Substitutions in an antibody Fv against a response regulator receiver protein

A tryptophan on one of the target's helices marked the site, with a light-chain tyrosine and proline resting against it in the starting model. The target was a response regulator receiver protein from the Terrabacteria group, and the binder was an antibody Fv. All structures and binding outcomes here were predictions, with no affinity measurements behind them.

Target sequence: MLVPNHSPLILVVEDAPDNQVLVEQVFQDSGYQVTCIQDGQAALDWLETNHPNLILLDLSLPEIDGWEVARQLKASDRTAQIPIIAVTAHAMKGDKESAIASGCDDYLTKPLDIDLLEACVKLWLDKQWEEDS

Starting Fv: VH: QVQLQESGAELMKPGASVKLSCKTSGYTFRNYDIEWLKQRPGHGLEWVGEIREVLGIAKYNEKFKGRATFTADTSSNMAYMQLSSLTTEDSAIYYCARDDFRPGELTIYWGQGTSVTVSS VL: DIVMTQSPSSLSVSAGEKVTLSCKSSQSLYSDYPGGNALAWYQQKPGQAPKLLIYGASKRASGVPDRFTGSGSGTDFTLTISSVQAEDLAVYYCQNRYGDPETFGAGTKLELK

Folding the sequences together gives this model.
Amino acid sequence: MLVPNHSPLILVVEDAPDNQVLVEQVFQDSGYQVTCIQDGQAALDWLETNHPNLILLDLSLPEIDGWEVARQLKASDRTAQIPIIAVTAHAMKGDKESAIASGCDDYLTKPLDIDLLEACVKLWLDKQWEEDS
Amino acid sequence: QVQLQESGAELMKPGASVKLSCKTSGYTFRNYDIEWLKQRPGHGLEWVGEIREVLGIAKYNEKFKGRATFTADTSSNMAYMQLSSLTTEDSAIYYCARDDFRPGELTIYWGQGTSVTVSS
Amino acid sequence: DIVMTQSPSSLSVSAGEKVTLSCKSSQSLYSDYPGGNALAWYQQKPGQAPKLLIYGASKRASGVPDRFTGSGSGTDFTLTISSVQAEDLAVYYCQNRYGDPETFGAGTKLELK
């Protein structure tokens, strides 16, 4: 069986097993390839030799590595174009603005709504870039 | 250039409903929220709520819950606010604003405002 | 709702003076994630829509002159205009962008003597 060359690859950075299982099932059922990694440094190491189409980045990790991951990826020409969707445990609008300020492209709140997760990922995978000039 | 054009002034009776529109021109980028704000003479600004129209997610200020409804038509770049059960306290200028989320910056585009007058 | 308290309610100054506007929130606007305060400042001239000056408590919006500086964190925030110009005559609002609902202060009216 041939795997389509254009099947999107999603990197999921999440340390909670229940969330990993949920997200993995949702994305596989949608036809996406998924790699789950538990911490920010491991994600950065993986990104040295791999190029996902989208990153789902849990900012509720116990350290600040999630924010630093976003900043580093957006500072590097090689990875700056990869969409980053932040996942946060905090539902306040201010948490959204903090995620965007760190370089994330969008955000979702926990607990993850499956329909919103699918819609948000599809939006960013299908996104047309705004013309700069 | 991005521009927001709001619908024209409305003169309404108490108890009626009004539907205001907000048209964006200038580009089609879809990562944005449309916010609606109310400003009464002699009072400050009030947030009515917002819609992330591509996802269909709306949030409303509790003061307007059940009376305000946000909708959108992304194919025409139109956003709408319907406000029902009008009272004289709903007399105000209503703004739409478009919050564009780009990494590392916030840009807000404003409509010119729509005056709604509710009088018995 | 988070209550935003602005002071003074009005201020009359001479061109070239330094002015400081205060905004206090009833709850912290600081996010635990990457050190942001979800506080914005707006300028509104008569007959016009508000214009964003400052977001994230201290980040200047595009096209806003350097004389506008936002500072503060948590519950106490300040907008400073280092040398007031005639075109700065307006009402200034602070906004909580942290909570649901977003809320605004009552505004500070800046007048030129």

Numbering ran sequentially along each chain, without an antibody scheme. Each design was made from, and compared with, the best one so far, called the parent.

Design 1. Light-chain Y33P+Y98F replaced two tyrosines. Tyr33 had lain against target Leu59, Trp67 and His90 and hydrogen-bonded to Ser60 and Ser98, while light-chain Tyr98 had contacted target Met92, Lys93 and Gly94. With the pair in place, the Fv was predicted to bind worse. No reliable pose emerged. Losing a ring to proline seemed the harsher change, but the two effects could not be separated.

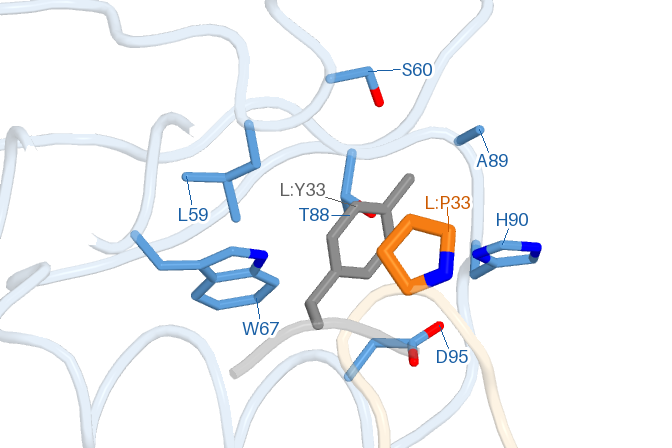
Light-chain Y33P, with the old side chain in gray and the new in orange, among blue target residues including Leu59, Ser60, Trp67 and His90. The close-ups each come from a single predicted structure, whose polar contacts are dashed; only those that persist from model to model count as bonds in the text.

Design 2. Heavy-chain G104F replaced a CDR-H3 glycine that had only grazed target Ala101. The computed effect was strongly unfavorable. The Fv could not be placed with confidence; perhaps the loop needed glycine's small size or backbone freedom.

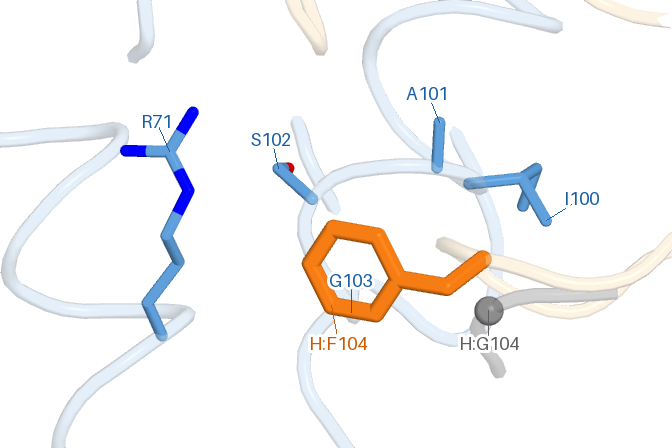
Heavy-chain G104F, laid onto the parent's pose, near target Arg71, Ile100 and Ala101.

Design 3. Heavy-chain D33Y + light-chain A38Y replaced a CDR-H1 aspartate salt-bridged to target Lys96 and a CDR-L1 alanine that scarcely reached target Gly94. For predicted binding, the pair was highly beneficial, and this design became the parent. Heavy-chain Tyr33 packed against target Lys96, while light-chain Tyr38 covered target Gly94, Glu97 and Ser98 and hydrogen-bonded to the serine. Heavy-chain Thr28 and Arg30 also picked up target Leu123, Trp124 and Trp129 between them, as heavy-chain Phe29 left target Lys127. The rings probably filled underused space, though neither could be credited alone.

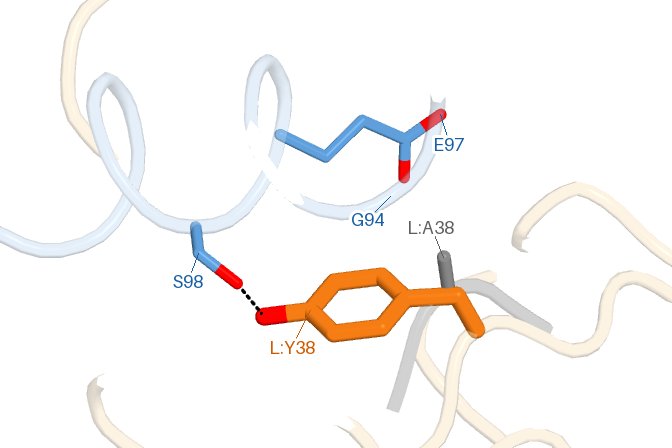
Light-chain A38Y beside target Gly94, Glu97 and Ser98.

Design 4. Heavy-chain Y33E put an acid where the tyrosine had leaned on target Lys96. With it, the Fv was expected to bind worse. Glutamate formed a salt bridge to that lysine, but heavy-chain Arg30 lost target Leu123 and Trp124. A ring along the lysine's hydrocarbon stem apparently served better than pairing with its charge.

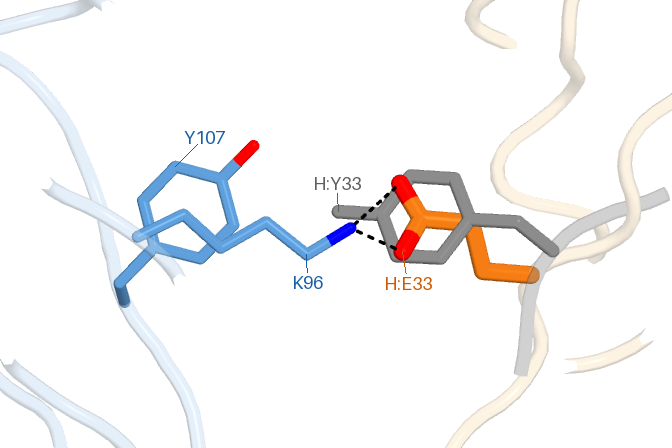
Heavy-chain Y33E with target Lys96 and Tyr107.

Design 5. Heavy-chain R102M + light-chain Y38R changed an arginine that had brushed target Ile100 and the tyrosine over target Gly94, Glu97 and Ser98. The modelled effect was very unfavorable. Methionine stayed just as marginal, and the new arginine reached target Glu97 and hydrogen-bonded to Ser98 but covered less of the helix. The pose shifted. Lost aromatic packing was a plausible cause, although the pair left the blame unresolved.

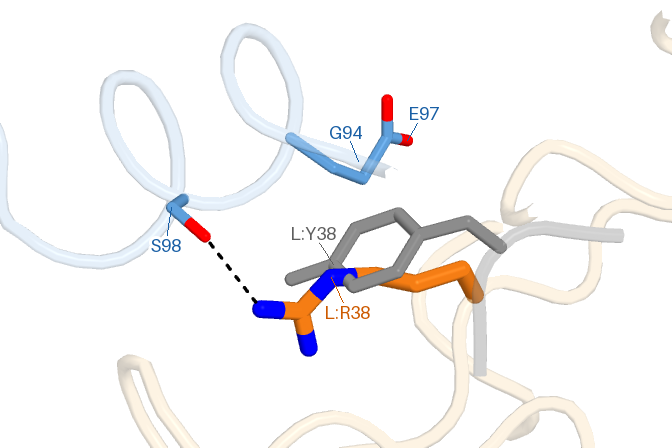
Light-chain Y38R facing target Gly94, Glu97 and Ser98.

Design 6. Heavy-chain F101Y + light-chain P34G altered a phenylalanine seated on target Lys96, Glu97 and Ile100 and a proline on target Trp67 and Ser98. For computed binding, the pair was detrimental. In a shifted pose, the tyrosine hydrogen-bonded to target Glu97 but left Lys96, and the glycine made only glancing contacts. Either loss of packing could have outweighed the added bond.

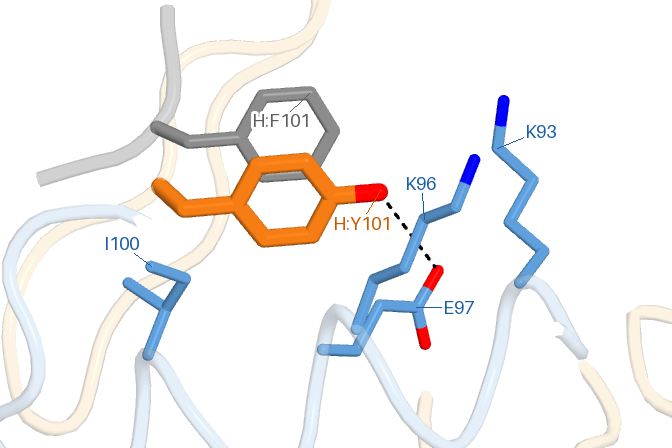
Heavy-chain F101Y among target Lys93, Lys96, Glu97 and Ile100.

Design 7. Light-chain S31N replaced a CDR-L1 serine hydrogen-bonded to target Asp95. With asparagine there, the Fv was predicted to bind better, and this design became the parent. The new residue only skimmed target Asp95 and Ser98, while heavy-chain Pro103 gained contact with target Asp105. These contacts did not readily explain the gain.

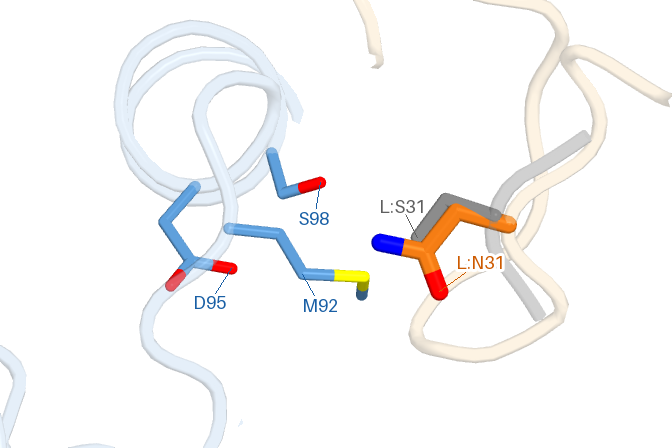
Light-chain S31N near target Met92, Asp95 and Ser98.

Design 8. Light-chain G36E changed a CDR-L1 glycine that had no persistent contact with the target. The predicted effect was strongly unfavorable. Glutamate found no partner either, yet heavy-chain Thr28 and Arg30 lost contacts. Nothing local accounted for this, though the glycine may have supported the loop's shape.

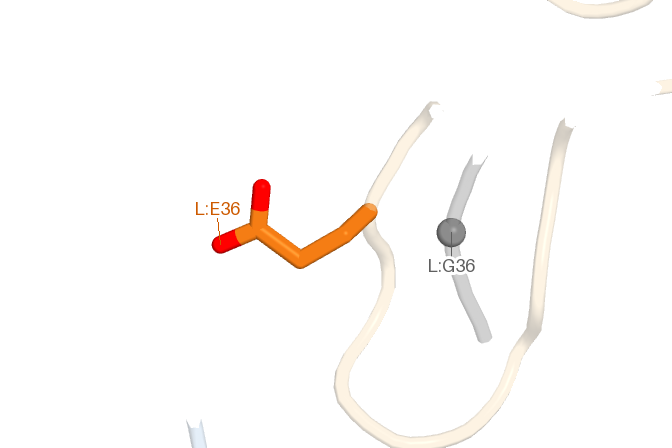
Light-chain G36E, with no target residue near enough to draw.

Design 9. Light-chain Y38N exchanged the ring on target Gly94, Glu97 and Ser98 for a short amide. For modelled binding, it was highly detrimental. Asparagine hardly reached target Gly94 and Glu97, the bond to Ser98 disappeared, and the pose moved. Polarity without reach was apparently insufficient.

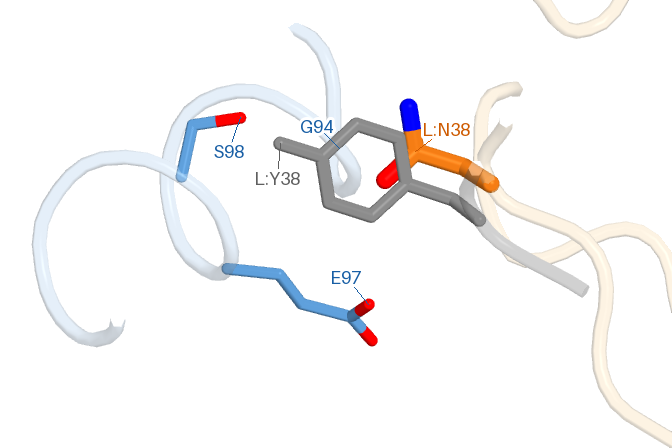
Light-chain Y38N with target Gly94, Glu97 and Ser98.

Design 10. Light-chain Y33H replaced a tyrosine that, in this parent, packed against target Leu59 and Trp67 and hydrogen-bonded to Asp65 and the Leu59 backbone. With histidine, the Fv was expected to bind far worse. The smaller ring packed against and hydrogen-bonded to target Trp67, and its backbone bonded to Ser98, but Leu59 and Asp65 were lost. Tyrosine's length and hydroxyl were probably needed to span this patch.

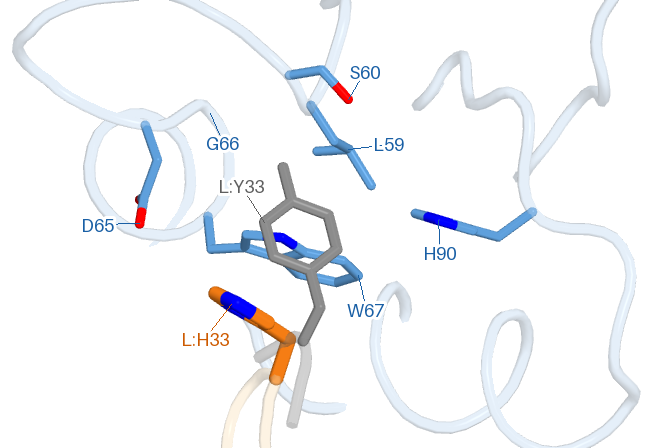
Light-chain Y33H near target Leu59, Asp65, Trp67 and His90.

Design 11. Heavy-chain F101Y, now alone, added a hydroxyl to the ring on target Lys96, Glu97 and Ile100. The computed effect was very unfavorable. No dependable pose was available, but the hydroxyl may have been crowded or costly to bury. This suggested that the same substitution had contributed to the decline in design 6.

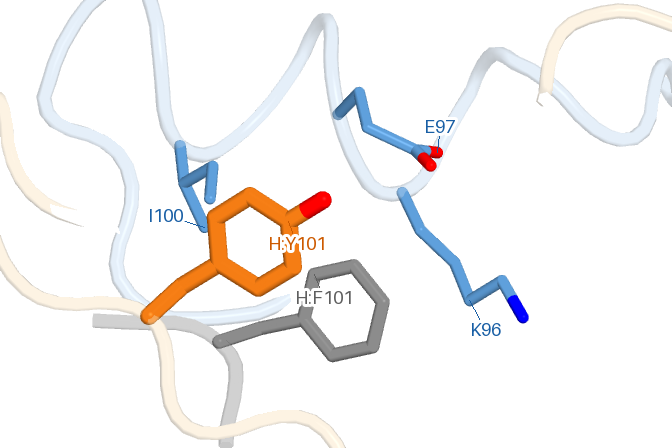
Heavy-chain F101Y, laid onto the parent's pose, with target Lys96, Glu97 and Ile100.

Design 12. Heavy-chain R30P+R102K replaced two arginines. The first had lain along target Leu123, Trp124 and Trp129 and hydrogen-bonded to the backbones of Leu123 and Asp126; the second had grazed target Ile100. For predicted binding, the pair was detrimental. Proline kept its packing on target Leu123 and Trp124 but lost Trp129 and the hydrogen bonds, while lysine remained peripheral. R30P seemed the likelier cause, though it was not tested alone.

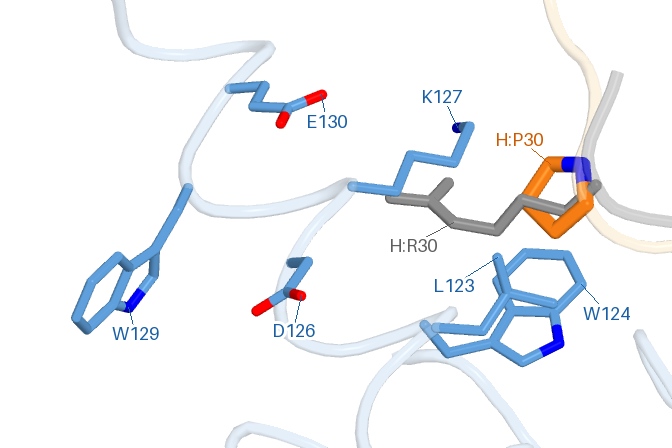
Heavy-chain R30P beside target Leu123, Trp124, Asp126 and Trp129.

Design 13. Light-chain Y33P+P34G changed two neighbors on target Trp67: the tyrosine that also reached Leu59 and Asp65, and the proline that also touched Ser98. With both substitutions, the Fv was predicted to bind far worse. The new proline retained only target Trp67, and glycine barely met the surface. Reduced packing and an altered loop backbone were both plausible causes.

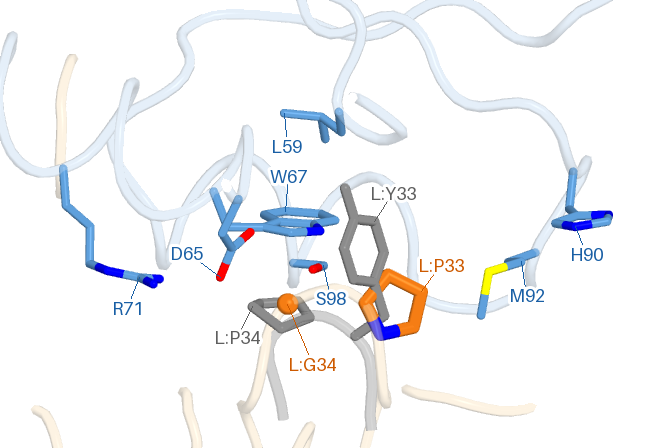
Light-chain Y33P+P34G near target Leu59, Asp65, Trp67 and Ser98.

Design 14. Light-chain P34W+R97K replaced the proline on target Trp67 and Ser98 and a CDR-L3 arginine salt-bridged to target Glu97. The modelled effect was strongly unfavorable. The pose was too uncertain to read. Tryptophan may have been too bulky, or lysine a poorer partner for the glutamate.

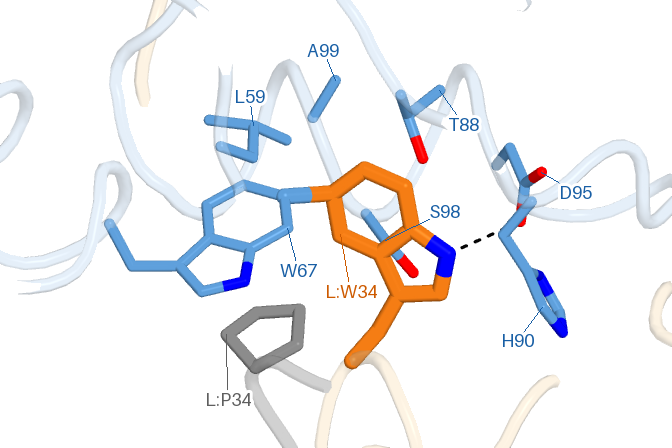
Light-chain P34W among target Leu59, Trp67, His90 and Ser98.

Design 15. Light-chain Y38S put serine in place of the tyrosine on target Gly94, Glu97 and Ser98. For computed binding, it was highly detrimental. Serine merely brushed target Gly94. Together with the asparagine and arginine results, this suggested that the position needed a broad ring as well as a hydrogen-bonding tip.

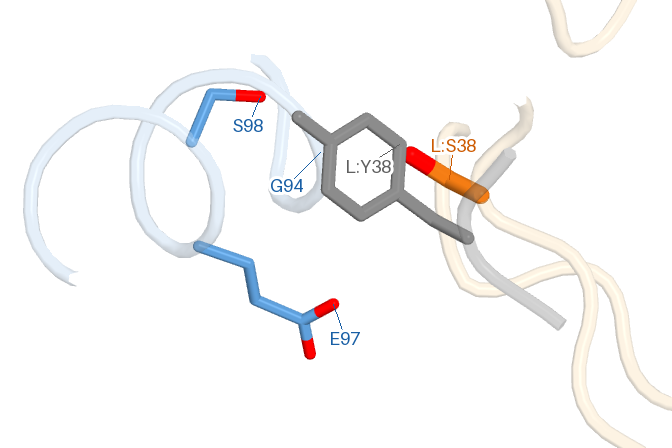
Light-chain Y38S beside target Gly94, Glu97 and Ser98.

Design 7 was the best overall, carrying heavy-chain D33Y and light-chain S31N+A38Y. It was predicted to bind far better than the starting Fv, with moderate confidence in the modelled interface.

Final Fv: VH: QVQLQESGAELMKPGASVKLSCKTSGYTFRNYYIEWLKQRPGHGLEWVGEIREVLGIAKYNEKFKGRATFTADTSSNMAYMQLSSLTTEDSAIYYCARDDFRPGELTIYWGQGTSVTVSS VL: DIVMTQSPSSLSVSAGEKVTLSCKSSQSLYNDYPGGNYLAWYQQKPGQAPKLLIYGASKRASGVPDRFTGSGSGTDFTLTISSVQAEDLAVYYCQNRYGDPETFGAGTKLELK

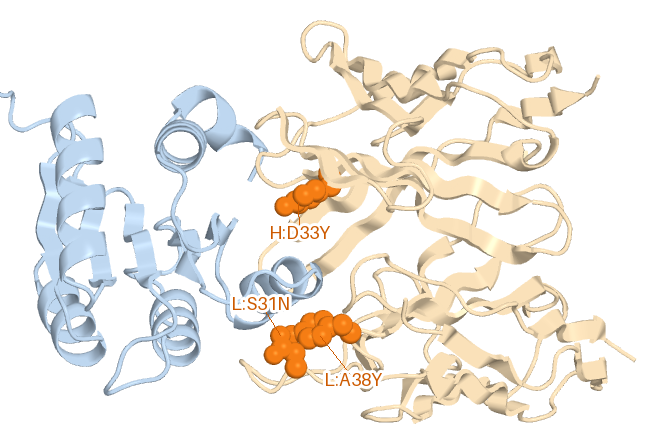
The final complex, with the target in pale blue, the Fv in pale orange and the side chains that differ from the start as orange spheres.

The predictions favored aromatic packing along the target helix from Gly94 to Ile100: light-chain Tyr38 over target Gly94, Glu97 and Ser98, heavy-chain Tyr33 against target Lys96, and heavy-chain Phe101, without a hydroxyl, reaching target Ile100. Around target Trp67 they favored light-chain Tyr33 and, less certainly, Pro34, with asparagine preferred to serine at light-chain position 31. Heavy-chain Thr28 and Arg30 held the target's Leu123 to Trp129 stretch, and their contacts repeatedly faded in designs predicted to bind worse.

The final model also had salt bridges from heavy-chain Glu50 and Arg52 and light-chain Arg97 to target Lys96, Asp106 and Glu97, respectively. Aliphatic CDR-H2 side chains covered target Leu116, Ala119 and Leu123. None of these contacts was tested alone. The predictions argued against shrinking the interface tyrosines, trading ring packing for a salt bridge, and putting large side chains in place of heavy-chain Gly104 or light-chain Gly36.